# Shaping a minibinder for a Gaiella occulta monooxygenase

The target is a protein from the bacterium Gaiella occulta, annotated as an antibiotic biosynthesis monooxygenase, and the sequence used here may be just one domain of it. The binding site combines an alanine-rich helical surface with a short loop and a neighboring strand.

Target sequence: MQALEMARFRVAPERVTEMREKRKVALEALRGEFPGLVSEQLVRLDERTWMDLIVWDTRETADTAAERAPQIPEAAAYFGALDEVVAMEHGEVVHSG

Starting minibinder, 74 residues long: SEEEREIRRLVEEIERLLEEYVERLRRAGAGGEEIQAAKDTAGAFKMQIARAKSDPDPVRALRRVLRDAEALLD

Predicted starting complex, target first:
């Protein structure tokens, strides 16, 4: 059953371009490392608050990716560009339309 | 609560170790690329802390993150 990764973070408006560039590079690396990355969406909630929504093929893949991310240089660079990580949660996808 | 205080203590200790990790490399004369990689690693722990705080047992999860941070200094 698919899993949804929900990461809510903050970044200053002047750093948004850097964040988005690093996110693009990080996603390329993560897709290469984890074929189970199904889809990704980046959502802006307000001027400084964003949400990263990633669908993984299984919870096991989602957990493995989260555990290994600090050792993937591109992923670490993306996370390092964030001012604050407010929350990171996983949920089970019980329906998709 | 006692759990909330323990969570704060664990987060503060993890953050202290991450700062020490970067600073140790600076004192050793590490180059700019190595320093940036260390800062990136420390930044990635922000995500690990957030994930641990959302765990059903946050104290246990944060103790695991603390162990991982301690390993950086070994």
């Amino acid at each position: 059953m698919q899993a949804l990764e929900m990461a809510r973070f903050r970044v200053a408006p002047e750093r948004v371009t850097e964040m988005r560039e690093k996110r693009k590079v990080a996603l390329e690396a993560l897709r290469g490392e984890f074929p189970g990355l199904v889809s990704e969406q980046l959502v802006r909630l307000d001027e400084r608050t964003w949400m990263d929504l990633i669908v993984w093929d299984t919870r096991e893949t989602a957990d493995t990716a989260a555990e290994r991310a600090p050792q993937i240089p591109e992923a670490a660079a993306y996370f390092g560009a964030l001012d604050e990580v407010v929350a990171m949660e996983h949920g089970e996808v019980v329906h998709s339309g | 609560s006692e759990e909330e205080r323990e969570i704060r203590r664990l987060v503060e200790e993890i953050e202290r170790l991450l700062e020490e990790y970067v600073e140790r490399l600076r004192r050793a004369g590490a180059g700019g690329e190595e320093i940036q990689a260390a800062k990136d690693t420390a930044g990635a722990f922000k995500m690990q802390i957030a994930r641990a705080k959302s765990d059903p047992d946050p104290v246990r999860a944060l103790r695991r993150v603390l162990r991982d941070a301690e390993a950086l200094l070994d």

Every structure and outcome here is a computational prediction, untested by experiment.

The binder meets the site with its second helix. At the start, its Asp40, Ala44 and Gln48 face the target's helical surface, which includes Ala66, Pro70, Ala76 and Ala77. Its Met47, Ala50, Arg51 and Ser54 reach the target's strand between Val85 and Met88. Each mutant makes one change to the best design so far, called the template, and is compared with it.

## The second helix and the loop beyond it

What does an added hydroxyl do in p.Phe45Tyr? It is predicted to strengthen binding. The binder's phenylalanine has no consistent contact with the target, whereas tyrosine rests against target Pro70. Aromatic rings pair well with proline, and the polar tip may help this one settle there. Tyr45 becomes part of the template.

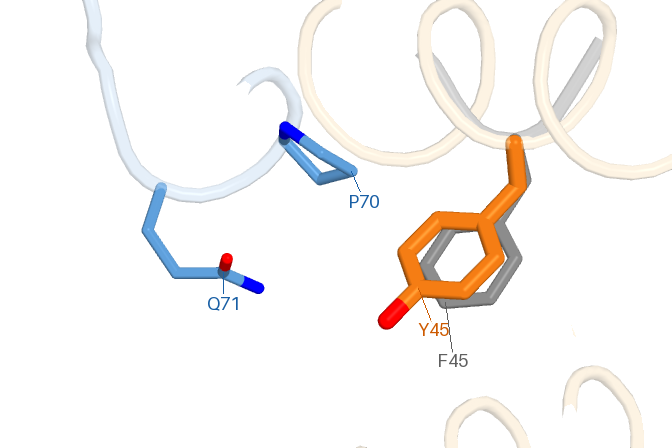
The p.Phe45Tyr change beside target Pro70 and Gln71, with the old side chain in gray, the new one in orange and target residues in blue. In every panel, a dashed line is a polar contact in that particular model; the text goes by what most predictions agree on, which may be fewer bonds.

How does a larger hydrophobic residue fare next door, in p.Ala44Ile? Predicted binding is much weaker. Alanine nestles among target Pro70, Ala76 and Phe79, while isoleucine gains Ala69 and loses Ala76. Its branched side chain is probably too bulky for a spot where the helices come close.

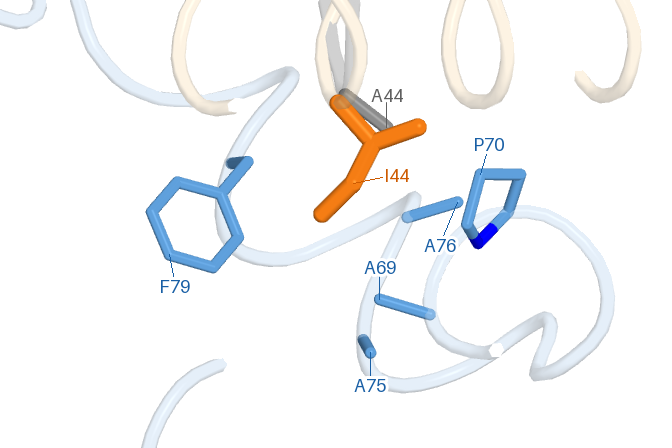
The p.Ala44Ile change among target Ala69, Pro70, Ala75, Ala76 and Phe79.

Does p.Pro56Arg, in the loop after the helix, make a difference? The mutant ranks about level with the template. Neither residue keeps up a contact with the target, so the new charge has no evident partner there. Pro56 stays.

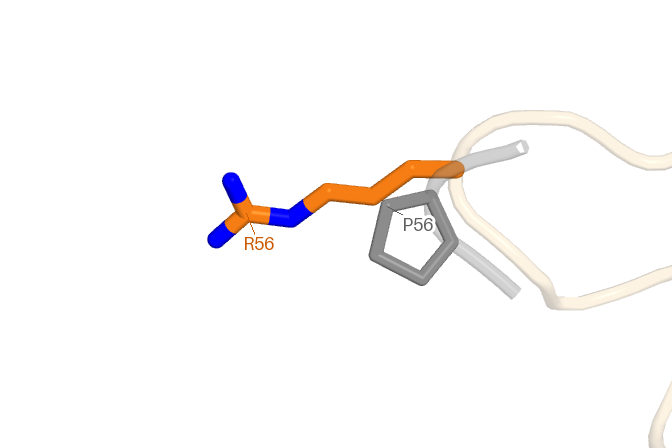
The p.Pro56Arg change, with no target residue near enough to show.

What happens when p.Asp40Ser shortens a side chain and removes its charge? The calculation strongly disfavors it. Aspartate lies across target Ala76 and Ala77, but serine touches only Ala76, which suggests that it is too short to cover this patch.

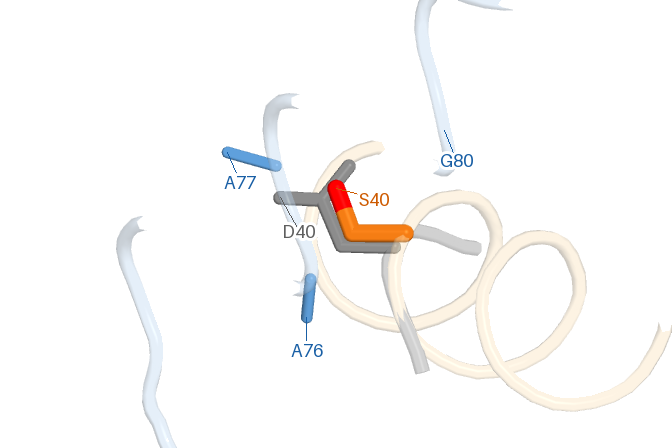
The p.Asp40Ser change near target Ala76, Ala77 and Gly80.

## Around the target's Phe79 and Val85

How does an aromatic ring do in the middle of the interface, with p.Met47Phe? This mutant is expected to be a much weaker binder. Methionine fits among target Ala7, Phe79, Val85 and Met88. Phenylalanine keeps those neighbors and adds Leu82, but binder Ser54 loses its hydrogen bond to the backbone of target Met88. The rigid ring may shift the helix where a flexible chain can adapt.

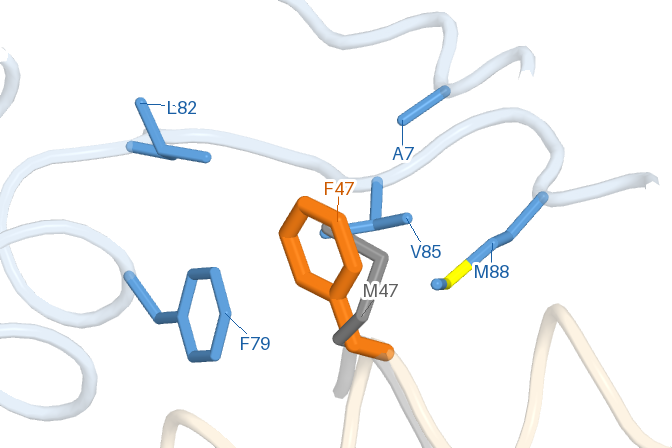
The p.Met47Phe change among target Ala7, Phe79, Leu82, Val85 and Met88.

What about more hydrophobic surface against the strand, through p.Ala50Ile? It ranks lower. Alanine touches target Val85 and Ala87, and isoleucine also reaches Met88, while binder Met47 loses touch with target Ala7. The extra bulk may disturb how the helix lies along the strand.

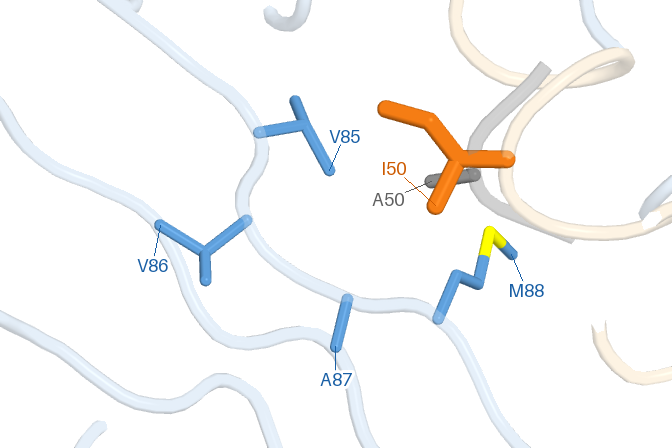
The p.Ala50Ile change beside target Val85, Val86, Ala87 and Met88.

What comes of giving a glycine a large ring, in p.Gly43Tyr? The change is predicted to weaken binding greatly. Glycine only grazes target Phe79 and Gly80. Tyrosine presses against both and against Leu82, and hydrogen bonds to the target backbone at Leu82 and Asp83, while binder Ala50 parts from target Val85. The added contacts do not explain the result, though making room for the ring may cost more than they return.

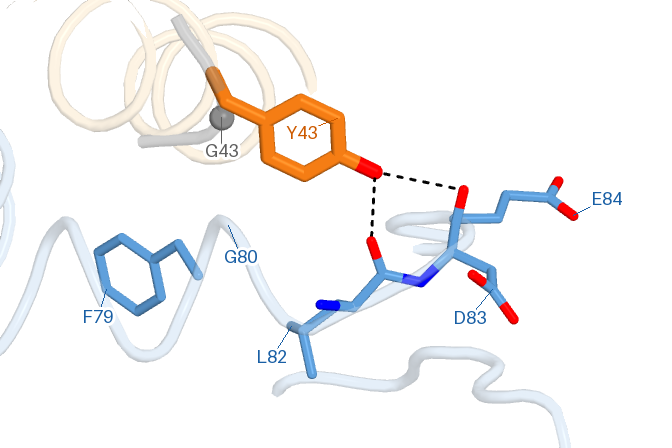
The p.Gly43Tyr change with target Phe79, Gly80, Leu82, Asp83 and Glu84.

## From the target's Pro70 across to the strand

What follows when p.Tyr45Ala trims a ring down to a methyl group? The mutant ranks far lower. Alanine cannot maintain the contact that tyrosine makes with target Pro70, so covering that proline appears to be valuable.

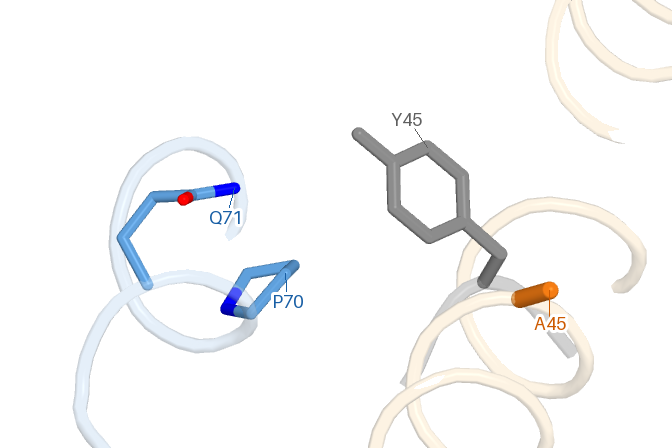
The p.Tyr45Ala change near target Pro70 and Gln71.

How does the strand respond to the negative charge of p.Ser54Glu? Predicted binding is weaker. Serine hydrogen bonds to the backbone of target Met88. Glutamate gives up that bond and lies against target Glu89, where the like charges probably repel. Binder Met47 also loses its contact with target Ala7.

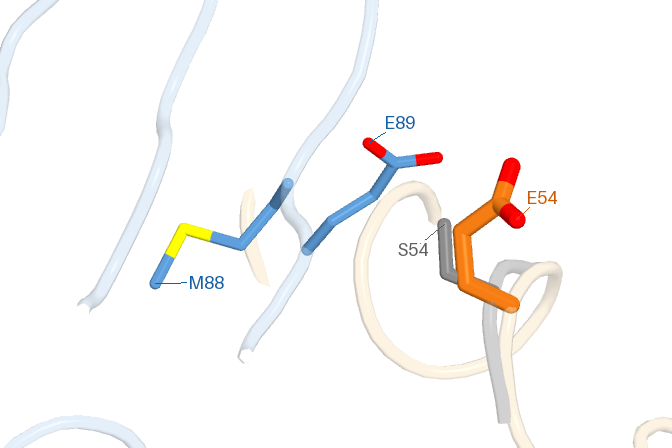
The p.Ser54Glu change beside target Met88 and Glu89.

What does a branched aliphatic chain do in p.Met47Leu? Predicted binding is essentially unchanged, and the template keeps Met47. Leucine holds on to target Phe79 and Met88 but not Ala7 or Val85, and binder Ala44 loses contact with target Phe79. A medium-sized hydrophobic residue against Phe79 and Met88 seems to be enough.

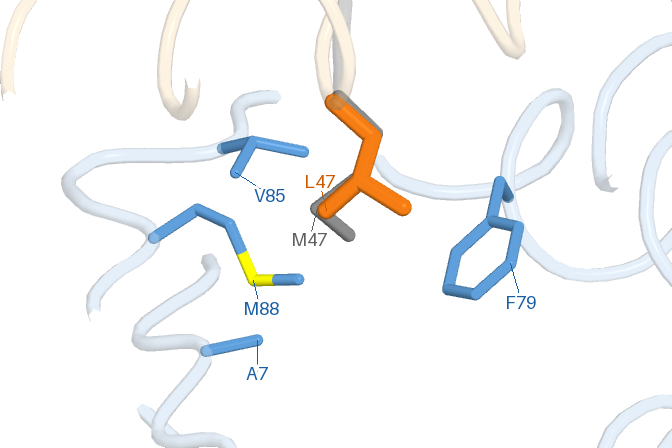
The p.Met47Leu change among target Ala7, Phe79, Val85 and Met88.

## Along the target's helical surface

How does p.Ala44Phe fare between the helices? It is strongly disfavored by the calculation. Alanine sits against target Pro70, Ala76 and Phe79, but the mutant cannot be placed reliably on the target, so its contacts are uncertain. Crowding would account for both this result and the one with isoleucine.

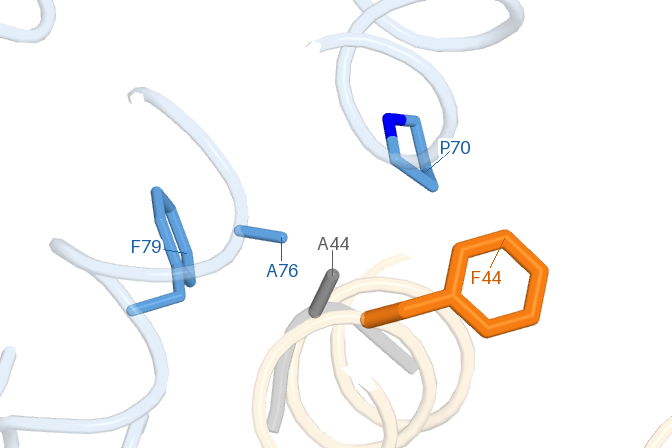
The p.Ala44Phe change with target Pro70, Ala76 and Phe79.

Does trading a charge for a hydrophobic group matter in p.Lys39Leu? The ranking hardly moves. Although this position is on the binding helix, neither lysine nor leucine engages the target in a lasting way. Lys39 is retained.

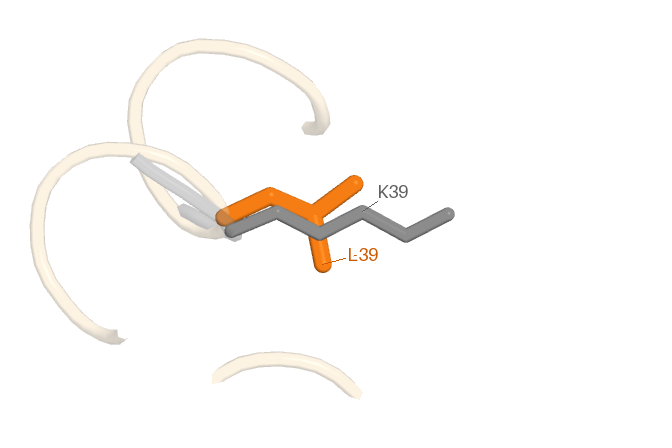
The p.Lys39Leu change, with no target residue close enough to appear.

What if an acid becomes its amide, as in p.Asp40Asn? The mutant is expected to bind about as well as the template, which keeps Asp40. Asparagine is nearly the same size and covers target Ala76 and Ala77 just as aspartate does. This suggests that shape matters more here than charge.

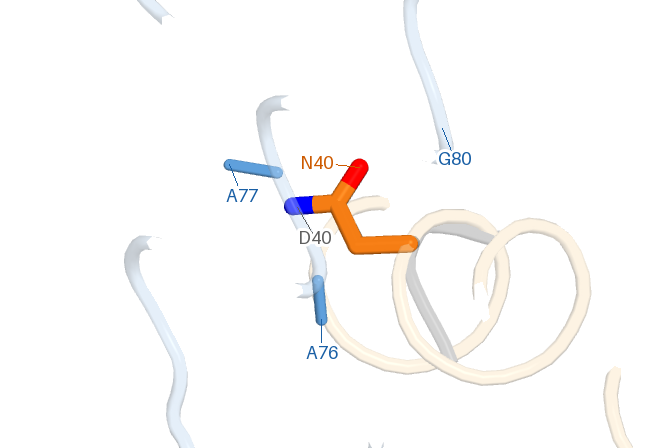
The p.Asp40Asn change near target Ala76, Ala77 and Gly80.

How does an aliphatic side chain compare with a ring in p.Tyr45Leu? Predicted binding is far weaker. Leucine loses the contact with target Pro70. Binder Ala44 also separates from target Phe79, and binder Met47 from target Ala7 and Val85. Hydrophobicity alone seems insufficient, and the flat ring may help seat the whole helix.

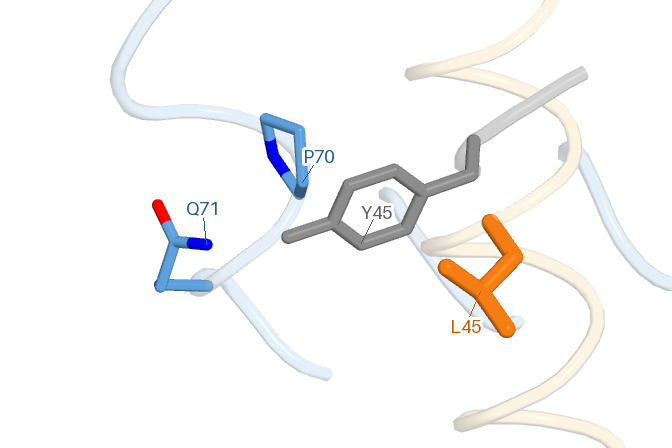
The p.Tyr45Leu change beside target Pro70 and Gln71.

What does the long, charged side chain of p.Gly43Arg do? It is predicted to weaken binding sharply. Where glycine skims target Phe79 and Gly80, arginine leans on Gly80 and bonds to its backbone, but also approaches the like charge of target Arg15. Binder Met47 loses target Ala7, and binder Ser54 loses its bond to target Met88. Bulk is a likely problem, as with tyrosine, and repulsion may add to it.

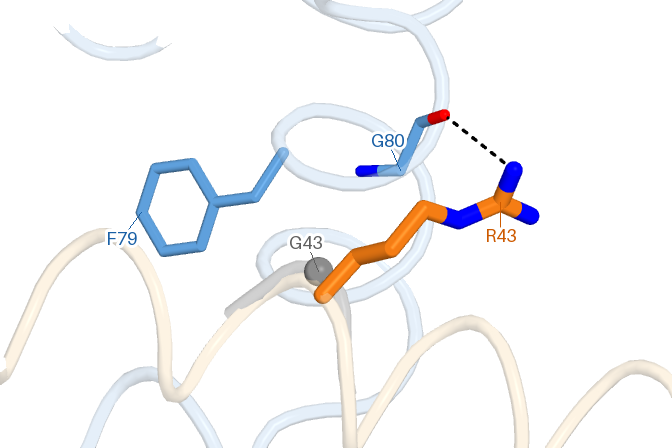
The p.Gly43Arg change next to target Phe79 and Gly80.

What is the effect of lengthening the acid by one carbon, with p.Asp40Glu? The calculation disfavors it. Glutamate still touches target Ala76 and Ala77, and binder Tyr45 even gains a hydrogen bond to target Gln71. The contacts leave this outcome unexplained, though a more flexible chain may cost more to hold in place.

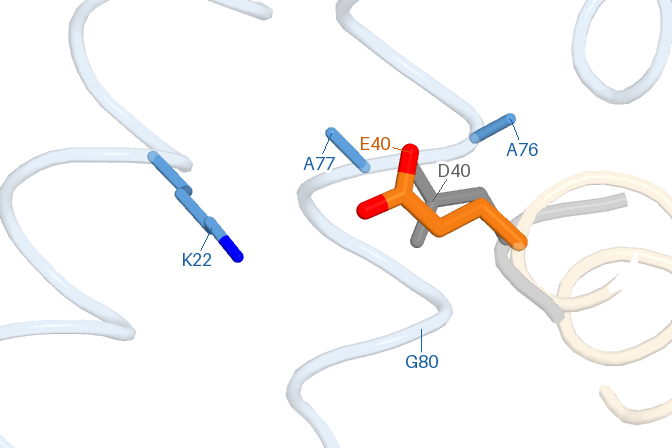
The p.Asp40Glu change with target Lys22, Ala76, Ala77 and Gly80.

And a broad aromatic group at the same position, in p.Asp40Trp? This mutant ranks far below the template. Tryptophan meets the same target residues as aspartate, Ala76 and Ala77, so the contacts again offer no clear cause. Taken together, the variants suggest that the patch suits a compact polar group long enough to span both alanines.

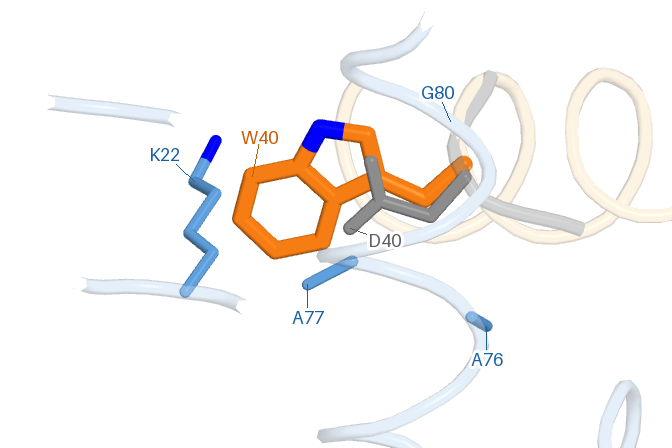
The p.Asp40Trp change near target Lys22, Ala76, Ala77 and Gly80.

What does a single methyl group do in p.Gly43Ala? It is predicted to strengthen binding greatly, and Ala43 joins the template. Glycine's glancing approach to target Phe79 and Gly80 becomes a steady contact with Phe79. Binder Tyr45 gains a hydrogen bond to target Gln71, while binder Met47 and Ala50 let go of target Ala7 and Val85, respectively. The methyl probably fills a gap too small for tyrosine or arginine, and alanine also tends to stabilize a helix better than glycine.

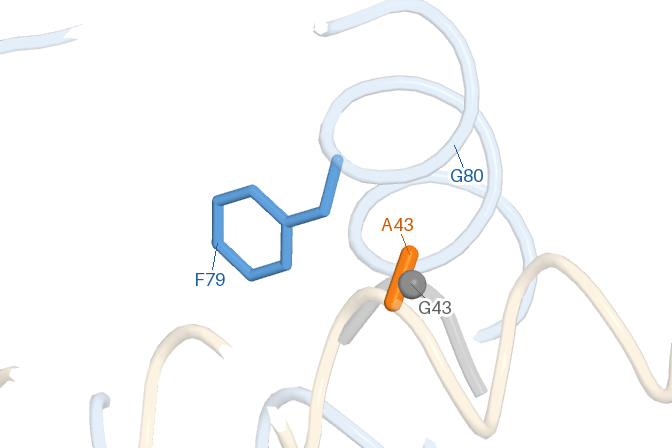
The p.Gly43Ala change next to target Phe79 and Gly80.

## The interface as a whole

The best design is p.Gly43Ala + p.Phe45Tyr. It ranks far higher than the starting binder, and its interface is predicted with confidence.

Final sequence: SEEEREIRRLVEEIERLLEEYVERLRRAGAGGEEIQAAKDTAAAYKMQIARAKSDPDPVRALRRVLRDAEALLD

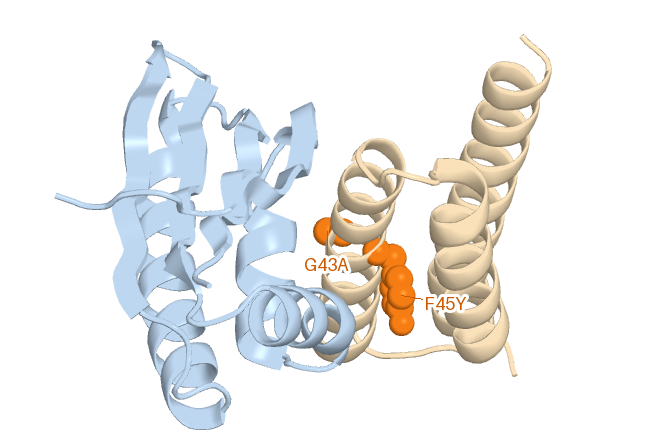
The whole complex, with the target in pale blue, the binder in pale orange and the side chains of p.Gly43Ala + p.Phe45Tyr as orange spheres.

The predictions favor a helix that lies close to the target, with small side chains at the tightest spots. Alanine is the preferred residue among those tried at binder positions 43 and 44, which together meet target Phe79, Pro70 and Ala76, and at position 50, against target Ala87. Larger residues have specific places. Position 45 does best with tyrosine, which covers target Pro70 and bonds to Gln71, and position 47 takes methionine or leucine against target Phe79 and Met88.

Compact polar residues are favored at the ends of the binding face: aspartate or asparagine at position 40, over target Ala76 and Ala77, and serine at 54, bonded to the backbone of target Met88. In the final model, binder Gln48 also bonds to the backbone of target Ala66, and binder Arg51 forms salt bridges with target Asp63 and Glu67, though no mutant tests either position. The changes tried at binder positions 39 and 56 make little difference.

The calculations argue against bulky residues at binder positions 43, 44 and 50, phenylalanine at 47, removing the ring at 45, and going shorter or longer at 40. They also disfavor mutants that bring like charges near target Arg15 or Glu89. Several mutants touch more of the target and still rank lower, so on this surface the predictions favor a side chain sized to its space over one that simply adds contacts.